The target is ferrous iron transport protein A from Actinomycetes.

Target sequence: MAAMTDTSHSDPAAPADRQATEHILGRSLNQTWPAGALPPGTRVTVVPDMNGNGGWQVEFPGTIDAMGAPEPNEHAQALTDELKYWVAFDEPQYDTAGEGPYRKAQIWGRYLKPAGES

Starting binder sequence: MELSLIIEVKNENGKEVELKVRVYIDEDGYPHAEVSPFKIEDDPEKYKKPIEEIYERIIKNMPKIIEEILNKL

Modelled complex:
């Protein structure tokens, strides 16, 4: 049995998006997945910041994207050991300023709720 | 056809800032790049250098980026 299998949640654009993003960033995106991190293809809900400090007003569904492995969140407001994930949105999203649409973003782990959790 | 992302990059002080990036081909076939702050959390001047660097890198690599955007089809 030697079939190549795609998951139903994987975004087929991930390799092209990775290559474009690497040109934009001037570096390679990490492809080594940290132990215990949400794997690519995981369904998540992106939730807005409880205090209104995030860029999104409403929650929306997405999928952990394979374009790059999650990276340590080095933002000054990051939680201890927090990761940031590439997330592919189910539908293009507009930010709180009404700008967009955006199809993918690095989302902080605290704002991700795996599908099926309440 | 477009690439539309929010990325995090380090500014001159080593702190991460979030940028909105769009690269697209207009109706006349010309490529465009737009880079701006996603959420302004600090002095707008701290975004100037990271925006310039990202924009210059997009322009330098535009043919490859466009090719990759088109490969999504």
């Amino acid at each position: 049995m030697a079939a190549m299998t795609d998951t139903s949640h994987s975004d087929p654009a991930a390799p092209a998006d990775r290559q474009a993003t690497e040109h934009i960033l001037g570096r390679s995106l990490n492809q080594t997945w940290p132990a215990g991190a949400l794997p690519p293809g995981t369904r998540v809900t992106v939730v807005p910041d409880m205090n209104g400090n995030g860029g999104w007003q409403v929650e929306f569904p997405g999928t952990i994207d394979a374009m790059g492995a999650p990276e340590p969140n080095e933002h000054a407001q990051a939680l201890t050991d927090e990761l940031k994930y590439w997330v592919a949105f189910d539908e293009p999203q507009y930010d709180t300023a009404g700008e967009g649409p955006y199809r993918k973003a690095q989302i902080w782990g605290r704002y991700l709720k795996p599908a099926g959790e309440s | 056809m477009e690439l539309s992302l929010i990325i995090e990059v380090k500014n001159e002080n080593g702190k991460e800032v979030e940028l909105k990036v769009r690269v697209y081909i207009d109706e006349d076939g010309y490529p465009h790049a737009e880079v701006s702050p996603f959420k302004i959390e600090d002095d707008p001047e701290k975004y100037k250098k990271p925006i310039e660097e990202i924009y210059e890198r997009i322009i330098k690599n535009m043919p490859k980026i466009i090719e990759e955007i088109l490969n999504k089809l």

Nothing here is measured: every structure and every effect on binding is a model's prediction.

## Trial 1: F38W and R57Q

With F38W and R57Q, the binder is predicted to hold the target more loosely. In a binder loop, W38 keeps the same partners as F38. On the binder's helix, R57 lies along target H23 to G26 and hydrogen-bonds to the I24 backbone, whereas the shorter Q57 only bonds to the H23 backbone. The lost packing is a plausible cause, though the replacements are not tested separately.

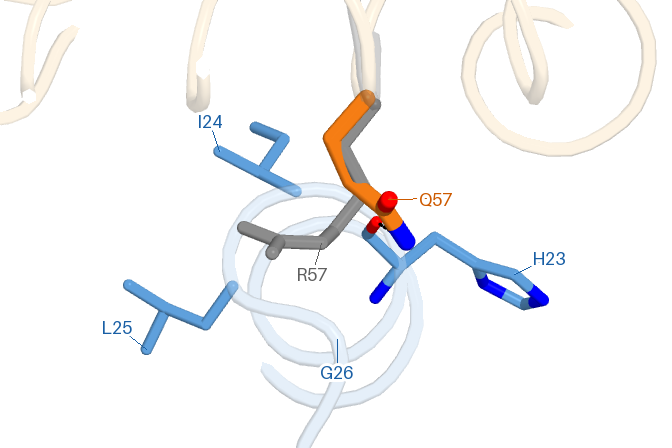
R57Q beside target H23 to G26, with the old side chain gray, the new one orange and target residues blue. Only one of the repeated predictions is pictured each time, with dashes for its possible hydrogen bonds; a bond that most other predictions lack is treated as absent in the text.

## Trial 2: E16A

For E16A, the model reports essentially unaltered binding, and the starting design remains the current lead. On the binder's second strand, E16 forms a salt bridge with target K84 but also sits near the like-charged target E74. Alanine gives up both and rests against target H75, so the lost attraction and relieved repulsion may roughly cancel.

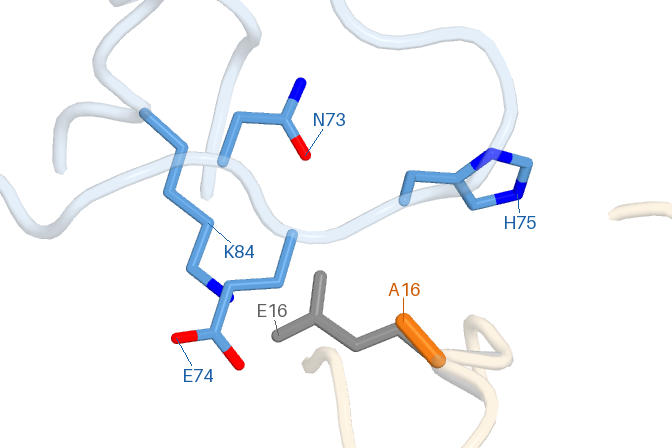
E16A with target E74, H75 and K84.

## Trial 3: R57P and E68N

Computed against the current lead, R57P with E68N is strongly negative for binding. P57 only grazes target H23 and I24, and proline may also distort the binder's helix. Farther along it, N68 still touches target Q19 and A20 but lacks the glutamate's hydrogen bonds to the A20 backbone and H23. Either replacement could loosen the helix's hold.

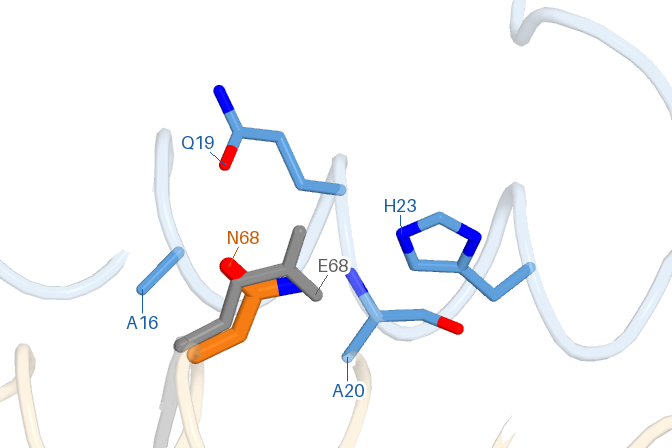
E68N with target Q19, A20 and H23.

## Trial 4: L5S and E41P

L5S and E41P are predicted to leave a much poorer binder. In the current lead, L5 on the first strand packs against target T21 and K104, and loop residue E41 hydrogen-bonds to target H75. The variant cannot be placed reliably, so its contacts are unknown. Serine offers little hydrophobic surface and proline cannot make that hydrogen bond, so both are suspect.

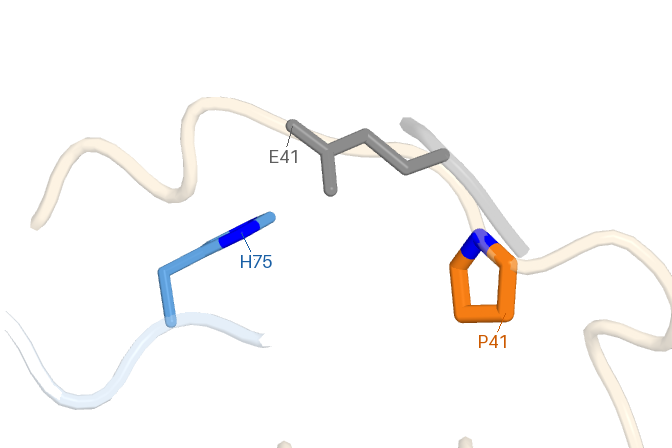
E41P near target H75, with the variant overlaid on the earlier pose.

## Trial 5: E2Y and L3A

Carrying E2Y and L3A, the binder is expected to bind more loosely. Binder position 2 skims the target with either side chain. Beside it on the first strand, L3 packs against target A20, a contact that alanine loses. That missing hydrophobic contact may be the cost, but the pair leaves this unresolved.

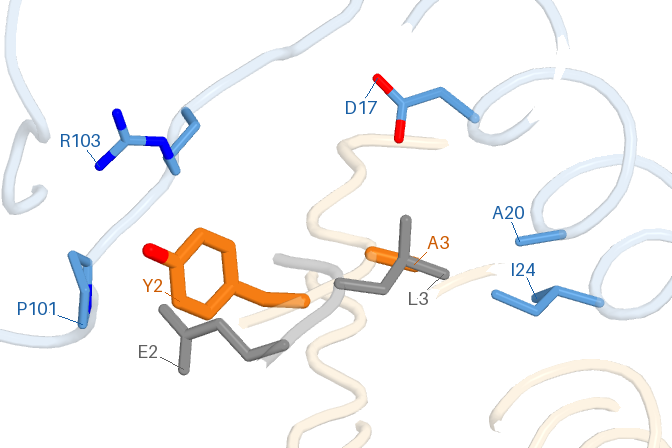
E2Y and L3A with target D17, A20, I24, P101 and R103.

## Trial 6: E8S

The model gives E8S improved binding, and this variant becomes the current lead. On the binder's first strand, E8 forms a salt bridge with target K84 and a hydrogen bond with target W108. Serine surrenders these but packs against K84 and keeps the backbone hydrogen bond to target Q106, while binder E18 now meets W108. A smaller side chain may let the neighboring strand settle closer.

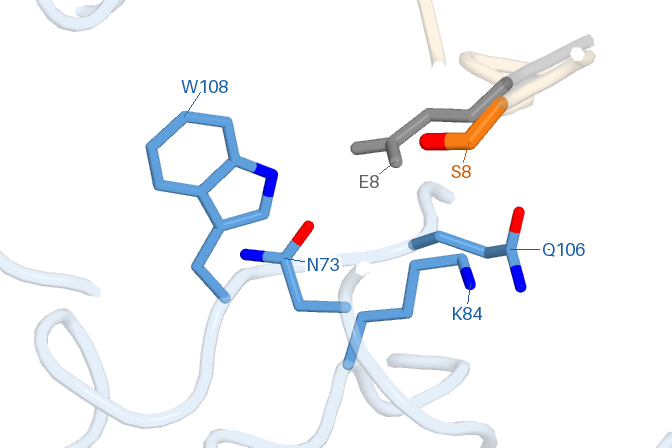
E8S with target K84, Q106 and W108.

## Trial 7: S4K

The computed outcome of S4K is negative for binding. Binder S4 pairs backbone to backbone with target R103 and K104, as neighboring strands do in a sheet. Lysine reaches toward target E99, G100 and Y102, but that pairing disappears, along with the backbone bond from binder I6 to target K104. The longer side chain seems to pry the strands apart.

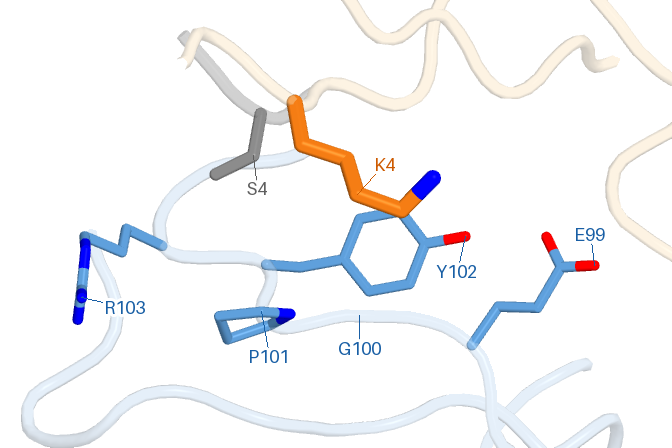
S4K with target E99 to R103.

## Trial 8: S8Y and E16Y

Against the current lead, S8Y with E16Y is predicted to make a far poorer binder. Binder Y8 contacts target K84 and W108 but loses the backbone bond to Q106. Binder Y16 still touches target E74, without the glutamate's bonds to its backbone or the salt bridge to K84. Together, the rings probably crowd a site that depends on close backbone contact.

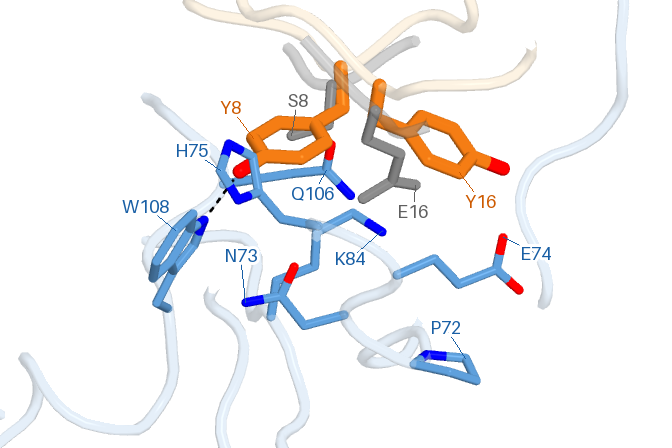
S8Y and E16Y with target E74, K84, Q106 and W108.

## Trial 9: S4N

With S4N, the binder's predicted grip is looser. Asparagine hydrogen-bonds to the target P101 backbone but, like lysine, loses the strand pairing with target R103 and K104. Binder L3 and L5 also lose packing. Even a modest increase in size appears to unsettle this strand.

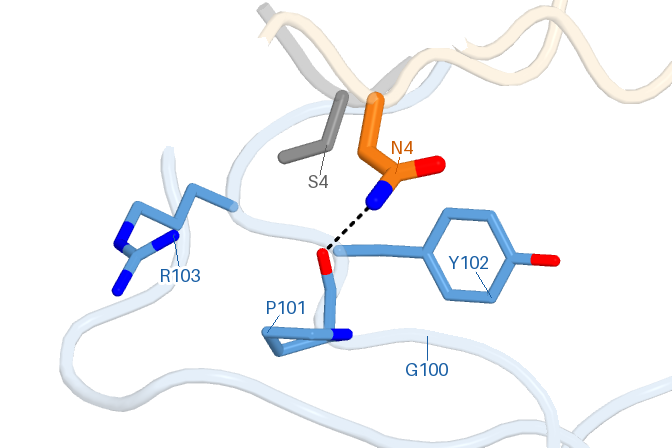
S4N with target G100 to R103.

## Trial 10: E16D and K72I

Modelled binding is impaired by E16D with K72I. Binder D16 preserves the glutamate's contacts. Near the end of the binder's helix, I72 packs against target A13 and A16 but cannot replace the lysine's salt bridge to target D17. That lost charge pair is the likelier cause, although binder E18 also leaves target W108.

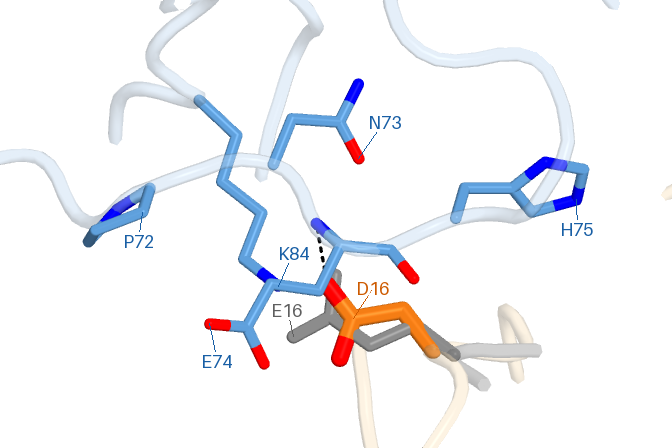
E16D with target E74, H75 and K84.

## Trial 11: E16D and E18Y

Compared with the current lead, E16D with E18Y is computed to be positive for binding, and both replacements are carried forward. Binder D16 again keeps the existing contacts. Nearby on the second strand, E18 only rests against target W108, whereas Y18 packs against H75 and W108 and hydrogen-bonds to N73 and W108. Binder S8 also gains hydrogen bonds to target K84 and Q106. A ring bearing a hydroxyl plausibly suits this aromatic, polar patch, though Y18 is never tested alone.

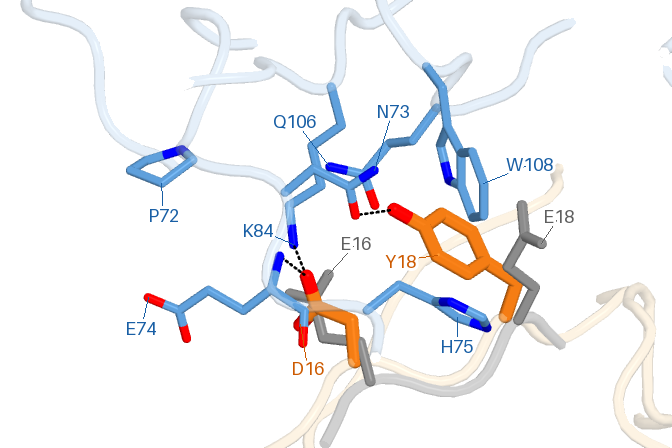
E16D and E18Y with target N73, E74, H75, K84 and W108.

## Trial 12: K20S and R22E

K20S and R22E are expected to yield a poorer binder than the current lead. On the binder's second strand, S20 still touches target Y102 but loses the lysine's salt bridges to D95 and E99. R22 also packs against Y102, while E22 finds no lasting partner. Removing positive charge and adding negative charge probably suits this acidic loop badly.

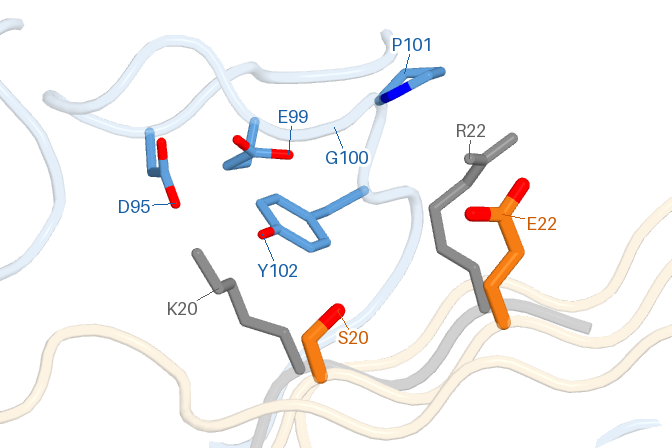
K20S and R22E with target D95, E99 and Y102.

## Trial 13: I65F

The I65F variant is predicted to bind less tightly. On the binder's helix, phenylalanine keeps the isoleucine's contacts with target H23 and I24 and adds A20. However, binder E68 loses its packing against target Q19 and A20, suggesting that the ring displaces its neighbor.

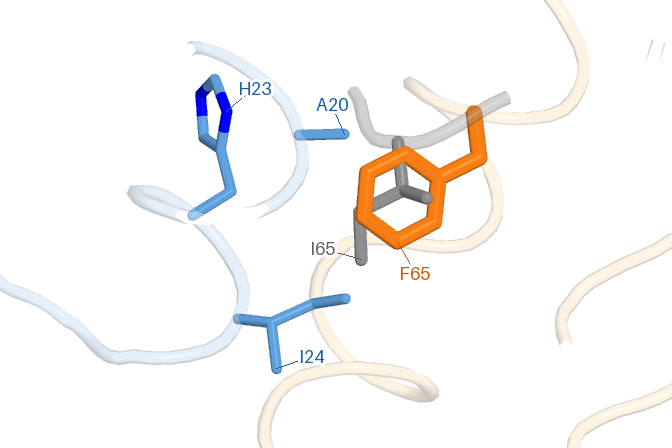
I65F with target A20, H23 and I24.

## Trial 14: D16P

For D16P, the model indicates impaired binding. Binder P16 still packs against target E74 and H75, but the bonds to the E74 backbone and the K84 salt bridge vanish, as does binder Y18's bond to target N73. Since alanine is tolerated here in the starting design, proline's rigid backbone and missing amide hydrogen may matter more than the lost charge.

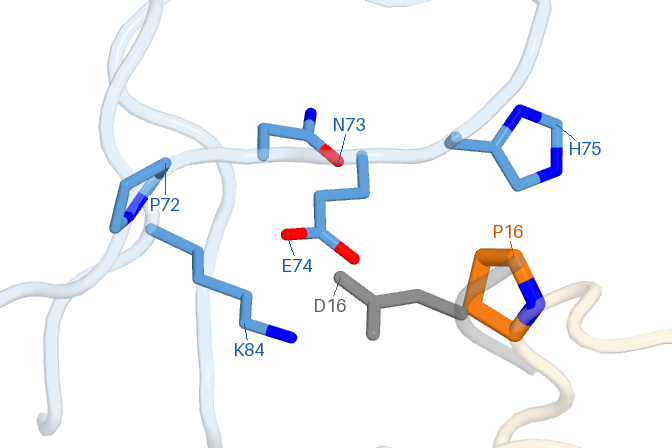
D16P with target E74, H75 and K84.

## Trial 15: L5R and N61L

L5R with N61L is computed to be strongly negative for binding. In the current lead, binder L5 packs against target K104, and N61 on the binder's helix against target H23. No dependable pose emerges to show the new contacts. Arginine may fit poorly in a hydrophobic position beside a lysine, but N61L could also contribute.

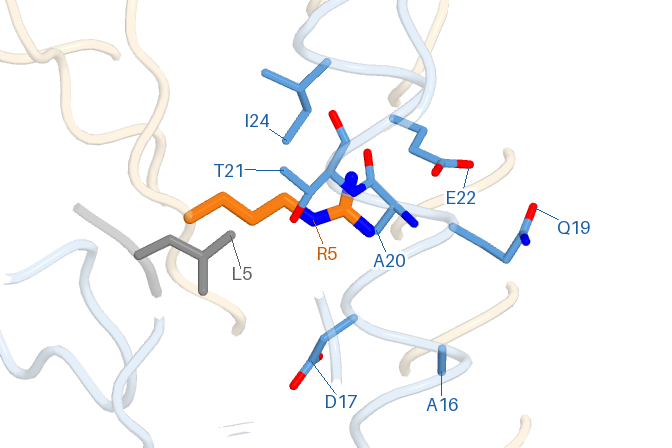
L5R near target A20, T21 and I24, with the variant overlaid on the earlier pose.

## Trial 16: E2R

Against the current lead, E2R is predicted to leave a poorer binder. At the start of the binder's first strand, both side chains merely brush target P101. Binder S4 loses a hydrogen bond to the target R103 backbone, but the contacts at position 2 do not explain the result.

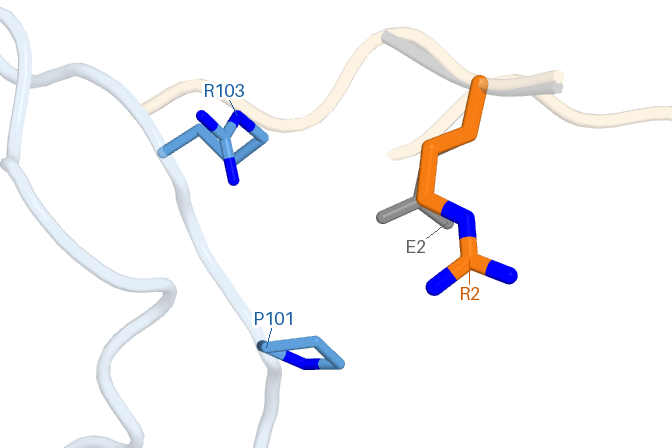
E2R with target P101 and R103.

## The final design

The best design comes from trial 11 and carries E8S, E16D and E18Y. It is predicted to bind far better than the starting design, with a confidently modelled interface.

Final binder sequence: MELSLIISVKNENGKDVYLKVRVYIDEDGYPHAEVSPFKIEDDPEKYKKPIEEIYERIIKNMPKIIEEILNKL

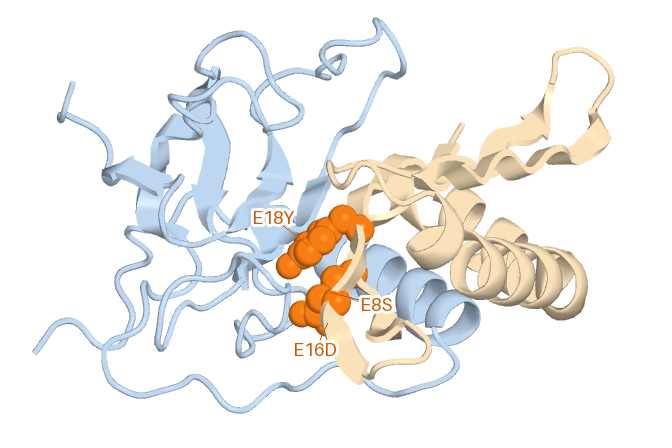
The final complex, with the target pale blue, the binder pale orange and the changed side chains as orange spheres.

## What the target wants

The predictions favor a binder strand paired closely with target R103 to Q106, with small serines at binder positions 4 and 8 and hydrophobic side chains at 3, 5, 6 and 7. On the second strand, they favor aspartate at 16 together with tyrosine at 18, beside target H75 and W108, and basic residues at 20 and 22, by the loop bearing target D95 and E99. On the binder's helix, they favor keeping R57 and I65 against target H23 and I24, E68 by target A20, and K72 opposite target D17.

The predictions disfavor larger side chains at binder positions 4 and 65, and proline at 16. Paired replacements also caution against polar residues at 5, tyrosines at both 8 and 16, and proline at 41 or 57. A new contact seldom appears to repay lost backbone pairing.